# A nanobody against ribosomal protein S20

Target, 30S ribosomal protein S20 from Rubrivirga: MPQHKSAAKRVRQDAKRRLRNRYQKVRLRTLVKEIQSETDPADAQAKLNAAKAQIDRLAGRRVVHPNTAARVKSQLERHVQTLG

Starting nanobody (VHH): QVQLVETGGGLVQAGGSLRLSCAASGRTFTPGLMAWFRQAPGTEREFVALISYDGKTRYADSVKGRFVISRDNDKNMAYLQMNSLKSEDTAIYYCGAIPIDDDDDPTSADYYDYWGQGTQVTVSS

Here is the predicted structure of the unmutated complex.
């Protein structure tokens, strides 16, 4: 019976999705770290714009909770404002 | 310039208690997830406990019922209350943090972006 084959396919597809989502989250976390360590206001603003776009994409796909997305964007905006 | 600083380690008798503290520095940084890991000599870092921004917790099976993680978001602090300590709890305890809450598998050390220098906990019999 092919039922074991269908269950195994679902497990592999779920694992593949989790890997892709983790990759996107890792990239976002790297960008967040770069903004937090950046000292040049113009470079920080450019990175902030990219991070907000990424956060919005992940929140829209429910990879990141909307509350988390809003909190992280607010934190990054405040940080960049401190740079001038 | 995010830094994590652990305090509260020390020498304690088996059955005793310790409370570890982790301070996250950075005026505009509040971690989404904060966690404790530990490492005994010759081993990899082992997950102990984590806490999300809104207070959701998870514990390693080896510490459930003995350890309690908590946090104070206003002070950017996480705490680990360790009760009924055993000799196998002897390790360097590390505070880890992730800026973004994550519902995936945050029990892997590879997932954490920021780490403290660690604080030694030694449990003697």
């Amino acid at each position: 019976m092919p039922q074991h084959k269908s269950a195994a396919k679902r497990v592999r597809q779920d694992a593949k999705r989790r890997l892709r989502n983790r990759y996107q989250k890792v990239r976002l976390r790297t960008l967040v770290k770069e903004i937090q360590s950046e000292t040049d206001p113009a470079d920080a603003q450019a990175k902030l714009n990219a991070a907000k776009a990424q956060i919005d994409r992940l929140a829209g796909r429910r990879v990141v909770h909307p509350n988390t997305a809003a909190r992280v964007k607010s934190q990054l905006e405040r940080h960049v404002q401190t740079l001038g | 310039q995010v830094q994590l600083v652990e305090t509260g380690g020390g020498l304690v008798q088996a059955g005793g208690s310790l409370r570890l503290s982790c301070a996250a520095s950075g005026r505009t940084f509040t971690p989404g997830l904060m966690a404790w890991f530990r490492q005994a000599p010759g081993t990899e870092r082992e997950f102990v406990a984590l806490i999300s921004y809104d207070g959701k917790t998870r514990y390693a099976d080896s510490v459930k019922g003995r350890f309690v993680i908590s946090r104070d978001n206003d002070k950017n602090m996480a705490y680990l209350q360790m009760n009924s300590l055993k000799s196998e709890d002897t390790a360097i305890y590390y505070c880890g943090a992730i800026p973004i809450d994550d519902d995936d598998d945050p029990t892997s050390a590879d997932y954490y972006d920021y780490w403290g220098q660690g604080t030694q906990v030694t449990v003697s019999s």

The site spans helical target residues from R22 to Q36 and from T68 to T82, along with I55 and loop residues V63 and V64. It mixes lysines and arginines with the hydrophobic L28, V32, V64 and V72. The nanobody meets it mainly through CDR3, helped by CDR1 and CDR2.

Nothing here is measured: every structure and outcome is a model's prediction. Numbering runs sequentially along each chain, and every replacement is made in the binder, on the current lead.

## Round 1

Q: F29 in CDR1 grazes target Q36, and D104 in CDR3 forms a salt bridge with target K25. Is F29Y with D104F predicted to be deleterious?

A: Yes, deleterious. The model cannot place the variant reliably. Losing the charge pair may contribute.

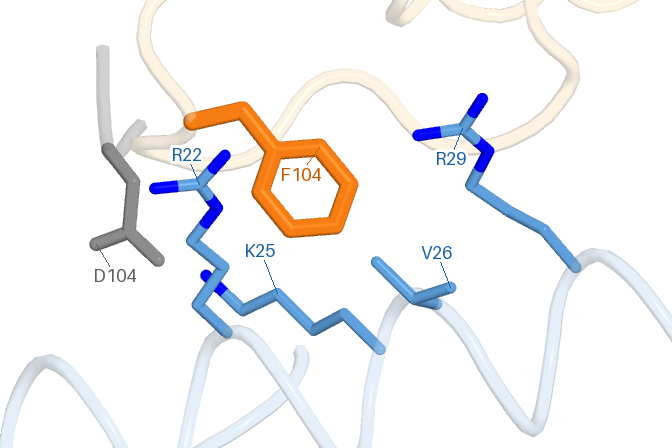
D104F near target R22, K25 and R29, with the old side chain gray, the new one orange and target residues blue. Here and below, any dashes link polar atoms that lie close in one sampled model; some don't hold up in repeat predictions, and the text doesn't count them.

## Round 2

Q: G32 in CDR1 brushes target R71, while D113 in CDR3 lies against target R29 and K33, pairing with the arginine. What do G32A and D113H do to predicted affinity?

A: They reduce it sharply, leaving no dependable pose. Histidine is probably a poor substitute for an acid between basic residues.

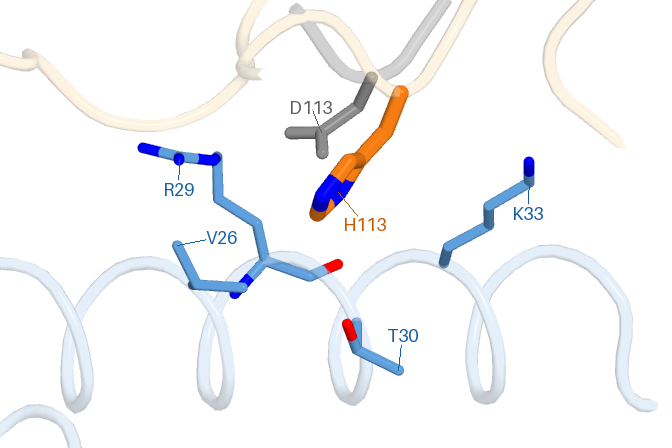
D113H near target R29 and K33.

## Round 3

Q: T28 in CDR1 touches target R78 and hydrogen-bonds to target H79. In CDR3, P99 meets target R29 and V32, and I100 meets target L28, V64 and T68. How do T28I, P99L and I100Y affect modelled binding strength?

A: It decreases, and the placement is uncertain. Isoleucine lacks threonine's hydroxyl, and tyrosine may bring an unwelcome one to a hydrophobic patch.

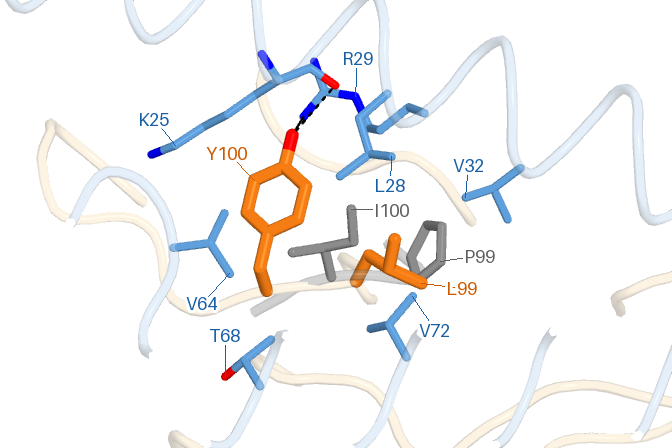
I100Y and P99L near target L28, V32 and V64.

## Round 4

Q: Y114 in CDR3 rests against target K33. Should Y114P, with G32V and P99L at positions we have met, be considered a predicted gain of binding?

A: No, it loses heavily, with no credible pose. Proline removes an aromatic contact and may distort the base of the loop.

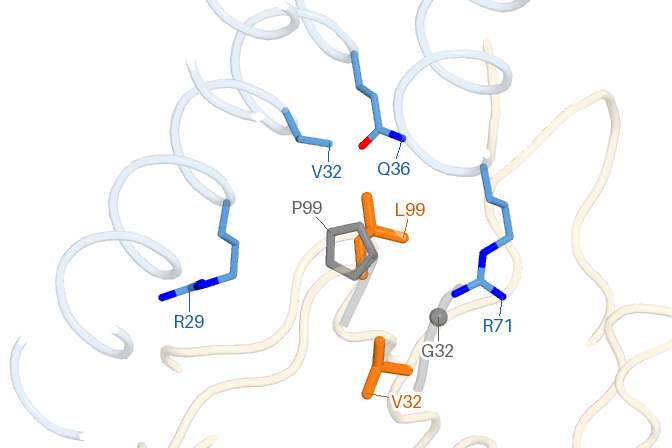
P99L and G32V near target V32 and R71.

## Round 5

Q: I100 occupies the hydrophobic patch, and Y111 in CDR3 touches target R22 and makes a backbone hydrogen bond with target R29. With I100K and Y111F, is the binder expected to be less sticky?

A: Yes, much less, and no clear pose emerges. Lysine plausibly suits neither the patch nor its positive surroundings.

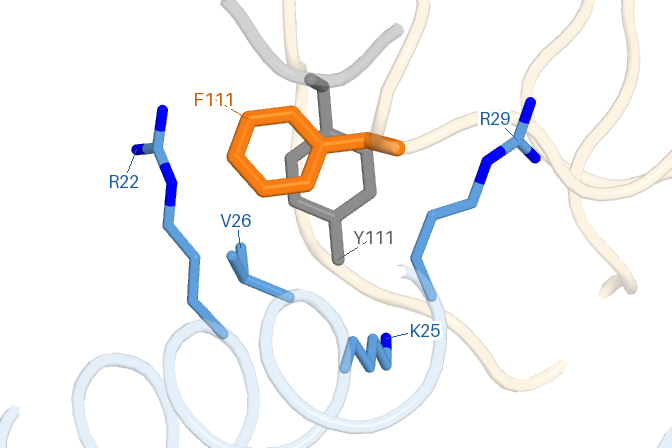
Y111F near target R22 and R29.

## Round 6

Q: T28 hydrogen-bonds to target H79, and CDR3's D101 and D104 pair with target R71 and K25 respectively. With T28V, D101N and D104E, is computed binding increased, decreased or unchanged?

A: Decreased, with the docking unresolved. These conservative replacements still remove a hydroxyl and a charge, which may matter.

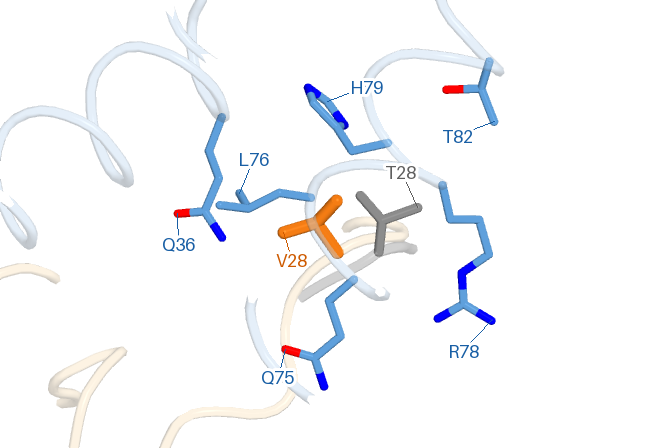
T28V near target R78 and H79.

## Round 7

Q: T28 and D101 hold those same contacts, while D110 in CDR3 has no lasting partner. Are T28D, D101Y and D110S deleterious in the model?

A: Yes, and the pose is again doubtful. Giving up the salt bridge to target R71 is one possible cause.

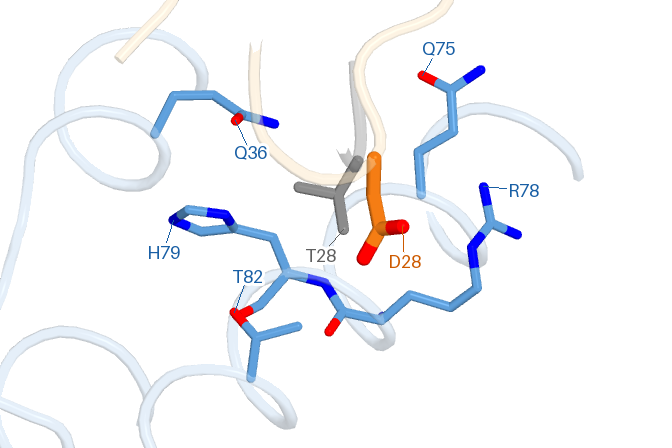
T28D near target R78 and H79, with the variant overlaid on the earlier design's pose.

## Round 8

Q: G32 skims target R71, P99 contacts target R29 and V32, and P106 in CDR3 makes no regular contact. What do G32N, P99L and P106G do to predicted affinity?

A: They leave it about the same, so the current lead stays. Binder N32 hydrogen-bonds to target R71, and L99 retains target V32. D113 gains a salt bridge with target K33 and Y114 a hydrogen bond to target Q36, but Y111 loses its backbone bond to target R29. Gains and losses may cancel.

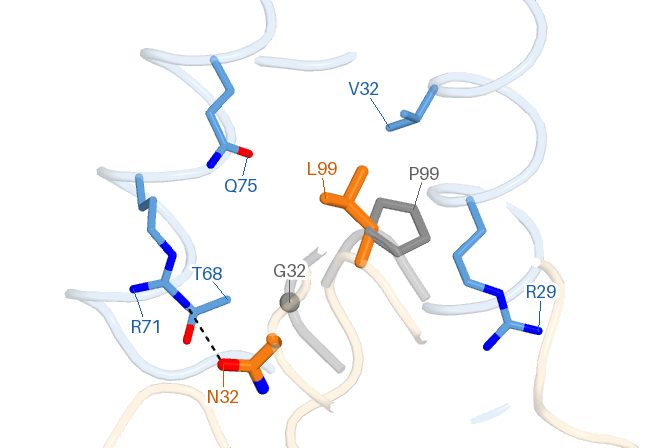
P99L and G32N near target V32 and R71.

## Round 9

Q: I100 touches target L28, V64 and T68, and D110 has no settled partner. What is the impact of I100F and D110L on modelled binding strength?

A: It increases, and this becomes the current lead. F100 reaches target L28, R29, V32, T68 and V72, while L110 only brushes target R29. P99 gains a backbone hydrogen bond to target R71. The ring probably fills the patch better, though neither replacement is tested alone.

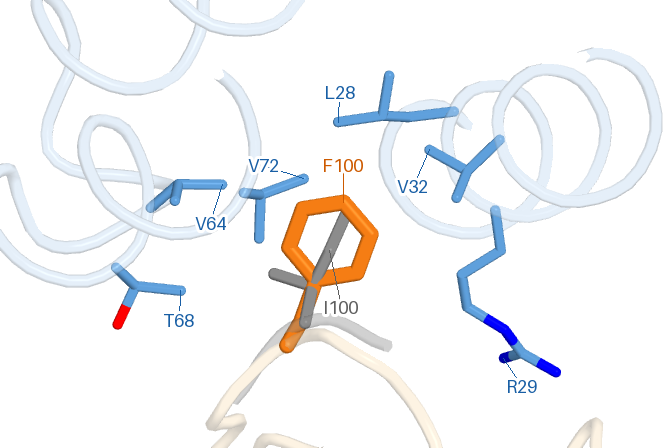
I100F near target L28, V32 and V72.

## Round 10

Q: G32 grazes target R71, P99 bonds to it through the backbone, and L110 grazes target R29. Do G32N, P99N and L110D make a predicted gain-of-binding variant?

A: No, it loses badly and cannot be positioned with confidence. Perhaps leucine helps at 110, or the loop misses proline's rigidity; the contacts cannot tell us.

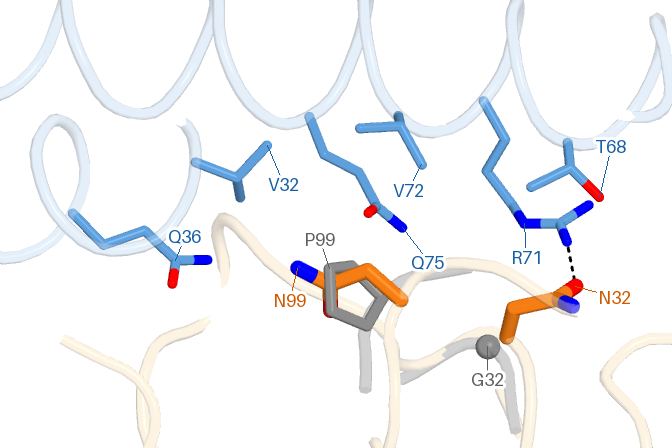
P99N and G32N near target V32, Q36 and R71.

## Round 11

Q: I98 in CDR3 lightly touches target R29, and Y114 leans on target K33. With I98T and Y114K, is the binder expected to be less sticky?

A: Yes, less sticky, with no trustworthy pose. A lysine facing a lysine may be repelled.

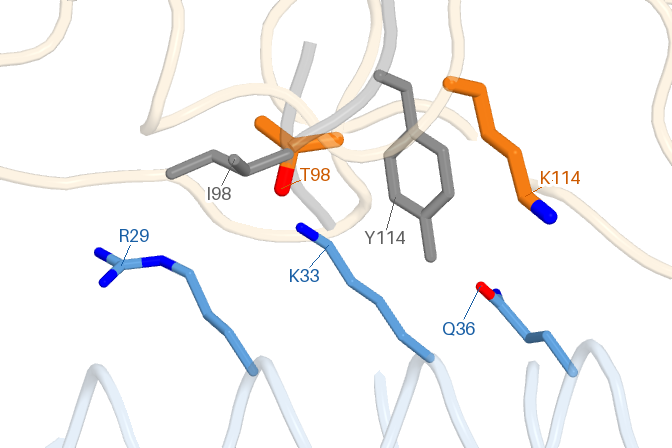
Y114K and I98T near target R29 and K33.

## Round 12

Q: G32 and I98 skim target R71 and R29 respectively, and D102 in CDR3 forms a salt bridge with target K25. How would you classify the computed effect of G32F, I98F and D102L on binding?

A: Decreased, and the placement is unclear. The added rings may crowd the interface, and leucine cannot pair with lysine.

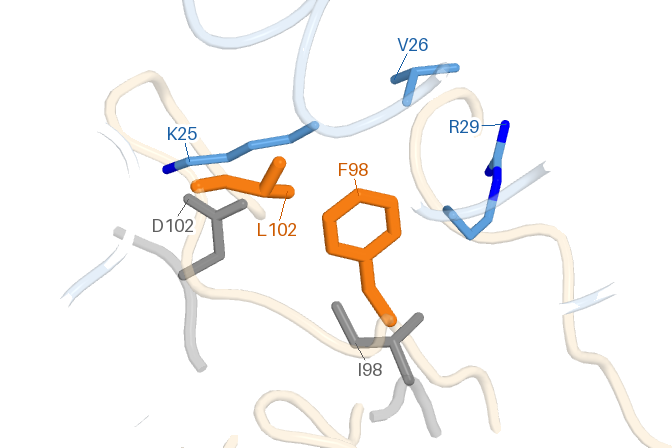
I98F and D102L near target K25 and R29.

## Round 13

Q: G32 and I98 have those same faint contacts, and P99 has its backbone bond to target R71. Are G32N, I98A and P99N predicted to be deleterious?

A: No, they are strongly advantageous, giving a new current lead. Binder N32 hydrogen-bonds to target R71; N99 sits against target V32 and hydrogen-bonds to target Q36; A98 makes no lasting contact. D101 and Y114 gain hydrogen bonds to target T68 and Q36 respectively, while T28 loses its bond to target H79.

Round 10 has both asparagines too, so context matters: the smaller A98 may let the loop settle, keeping L110 may help, or both.

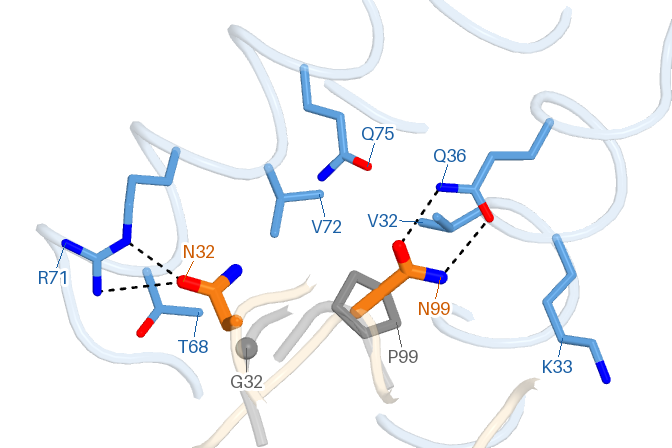
P99N and G32N near target V32, Q36 and R71.

## Round 14

Q: In CDR3, D103 brushes target K25, S108 has no regular partner, and Y111 now just grazes target R29. What do D103G, S108L and Y111E do to predicted affinity?

A: They raise it, and all three join the current lead. G103 and L108 make no persistent contact, and E111 only skims target R29, but D102 gains a backbone hydrogen bond to target K25. Glycine may let the loop adjust; the contacts explain little more.

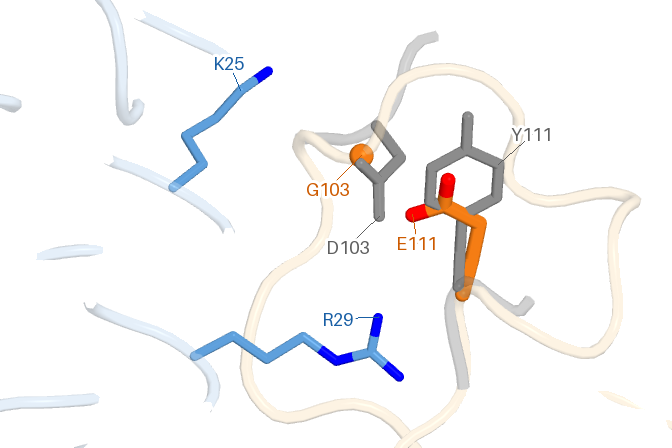
Y111E and D103G near target K25 and R29.

## Round 15

Q: In CDR2, Y53 lies against target R71 and D54 forms a salt bridge with it. D102 touches target V64 and has its backbone bond to target K25. How do Y53Q, D54K and D102W affect modelled binding strength?

A: It decreases greatly. W102 keeps the backbone bond and reaches target L28, R29, V32 and V72, but the pose shifts. Both CDR2 residues let go of target R71, and binder T28 and T30 lose contacts with target Q75, R78 and H79. New CDR3 contacts apparently cannot repay those losses.

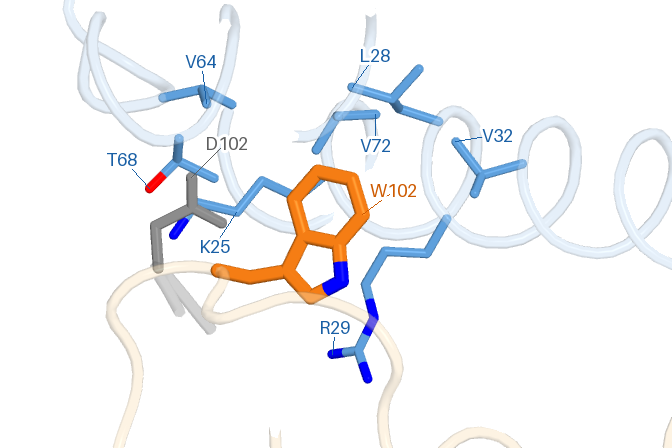
D102W near target K25, L28, V32 and V72.

## Round 16

Q: T28 contacts target R78 and H79, and F100 nestles among target L28, V32, V64 and V72. Should T28D with F100L be considered a predicted gain?

A: No, it is a large loss, without a reliable pose. Leucine may underfill the patch, though T28D also appears in round 7's loss.

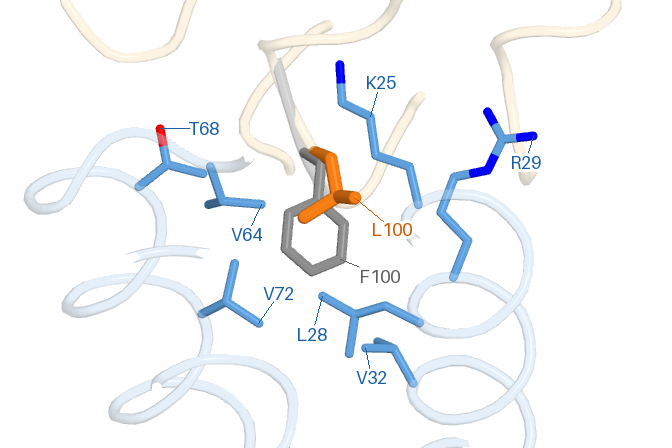
F100L near target L28, V32, V64 and V72.

## Round 17

Q: N99 contacts target V32 and Q36, D102 contacts target K25 and V64, and L110 makes a backbone bond to target R29. With N99S, D102Q and L110D, is the binder expected to be less sticky?

A: Yes, far less, so the current lead stands. S99 loses the bond to target Q36. Q102 and D110 keep their backbone bonds, and Q102 reaches target H65 and T68. Despite some gains elsewhere, binder T30 loses contacts with target Q75 and R78. Serine may be too short, and the lost CDR1 contacts may add to the cost.

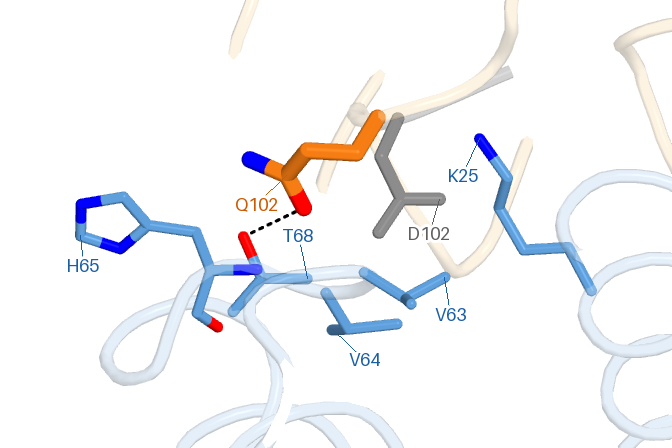
D102Q near target K25, H65 and T68.

## What this target wants

The best design comes from round 14 and carries G32N, I98A, P99N, I100F, D103G, S108L, D110L and Y111E. It is predicted to bind far better than the start, with a confidently modelled interface.

Final sequence: QVQLVETGGGLVQAGGSLRLSCAASGRTFTPNLMAWFRQAPGTEREFVALISYDGKTRYADSVKGRFVISRDNDKNMAYLQMNSLKSEDTAIYYCGAANFDDGDDPTLALEYDYWGQGTQVTVSS

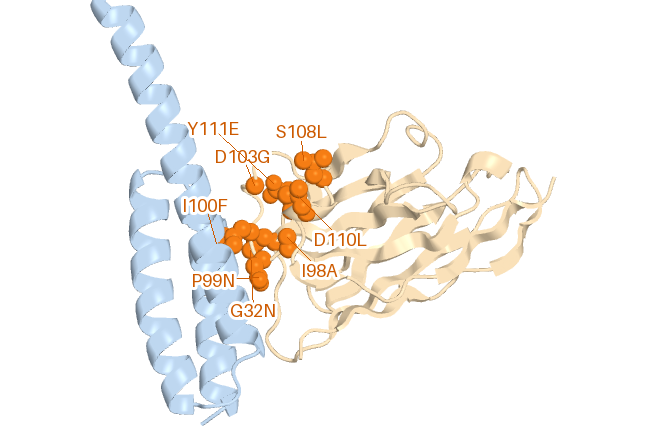
The final complex, with the target pale blue, the binder pale orange and the changed side chains as orange spheres.

Every round combines replacements, so preferences at single positions are inferences. The predictions favor phenylalanine at binder position 100, among target L28, V32, V64 and V72. Around it they favor hydrogen-bonding side chains: binder N32 for target R71, D101 for target T68, and N99 and Y114 for target Q36. The asparagine pair pays off in the company of A98 and L110.

They also favor acids facing the basic residues: binder D54 for target R71, D104 for target R22 and K25, and D113 for target R29. Binder Y53 supports the contact with target R71, while binder T28 and T30 hold target Q75, R78 and H79.

The predictions argue against adding lysines opposite this positive surface, returning aspartate to position 110, replacing D102, or trading CDR1 and CDR2 contacts for extra bulk in CDR3.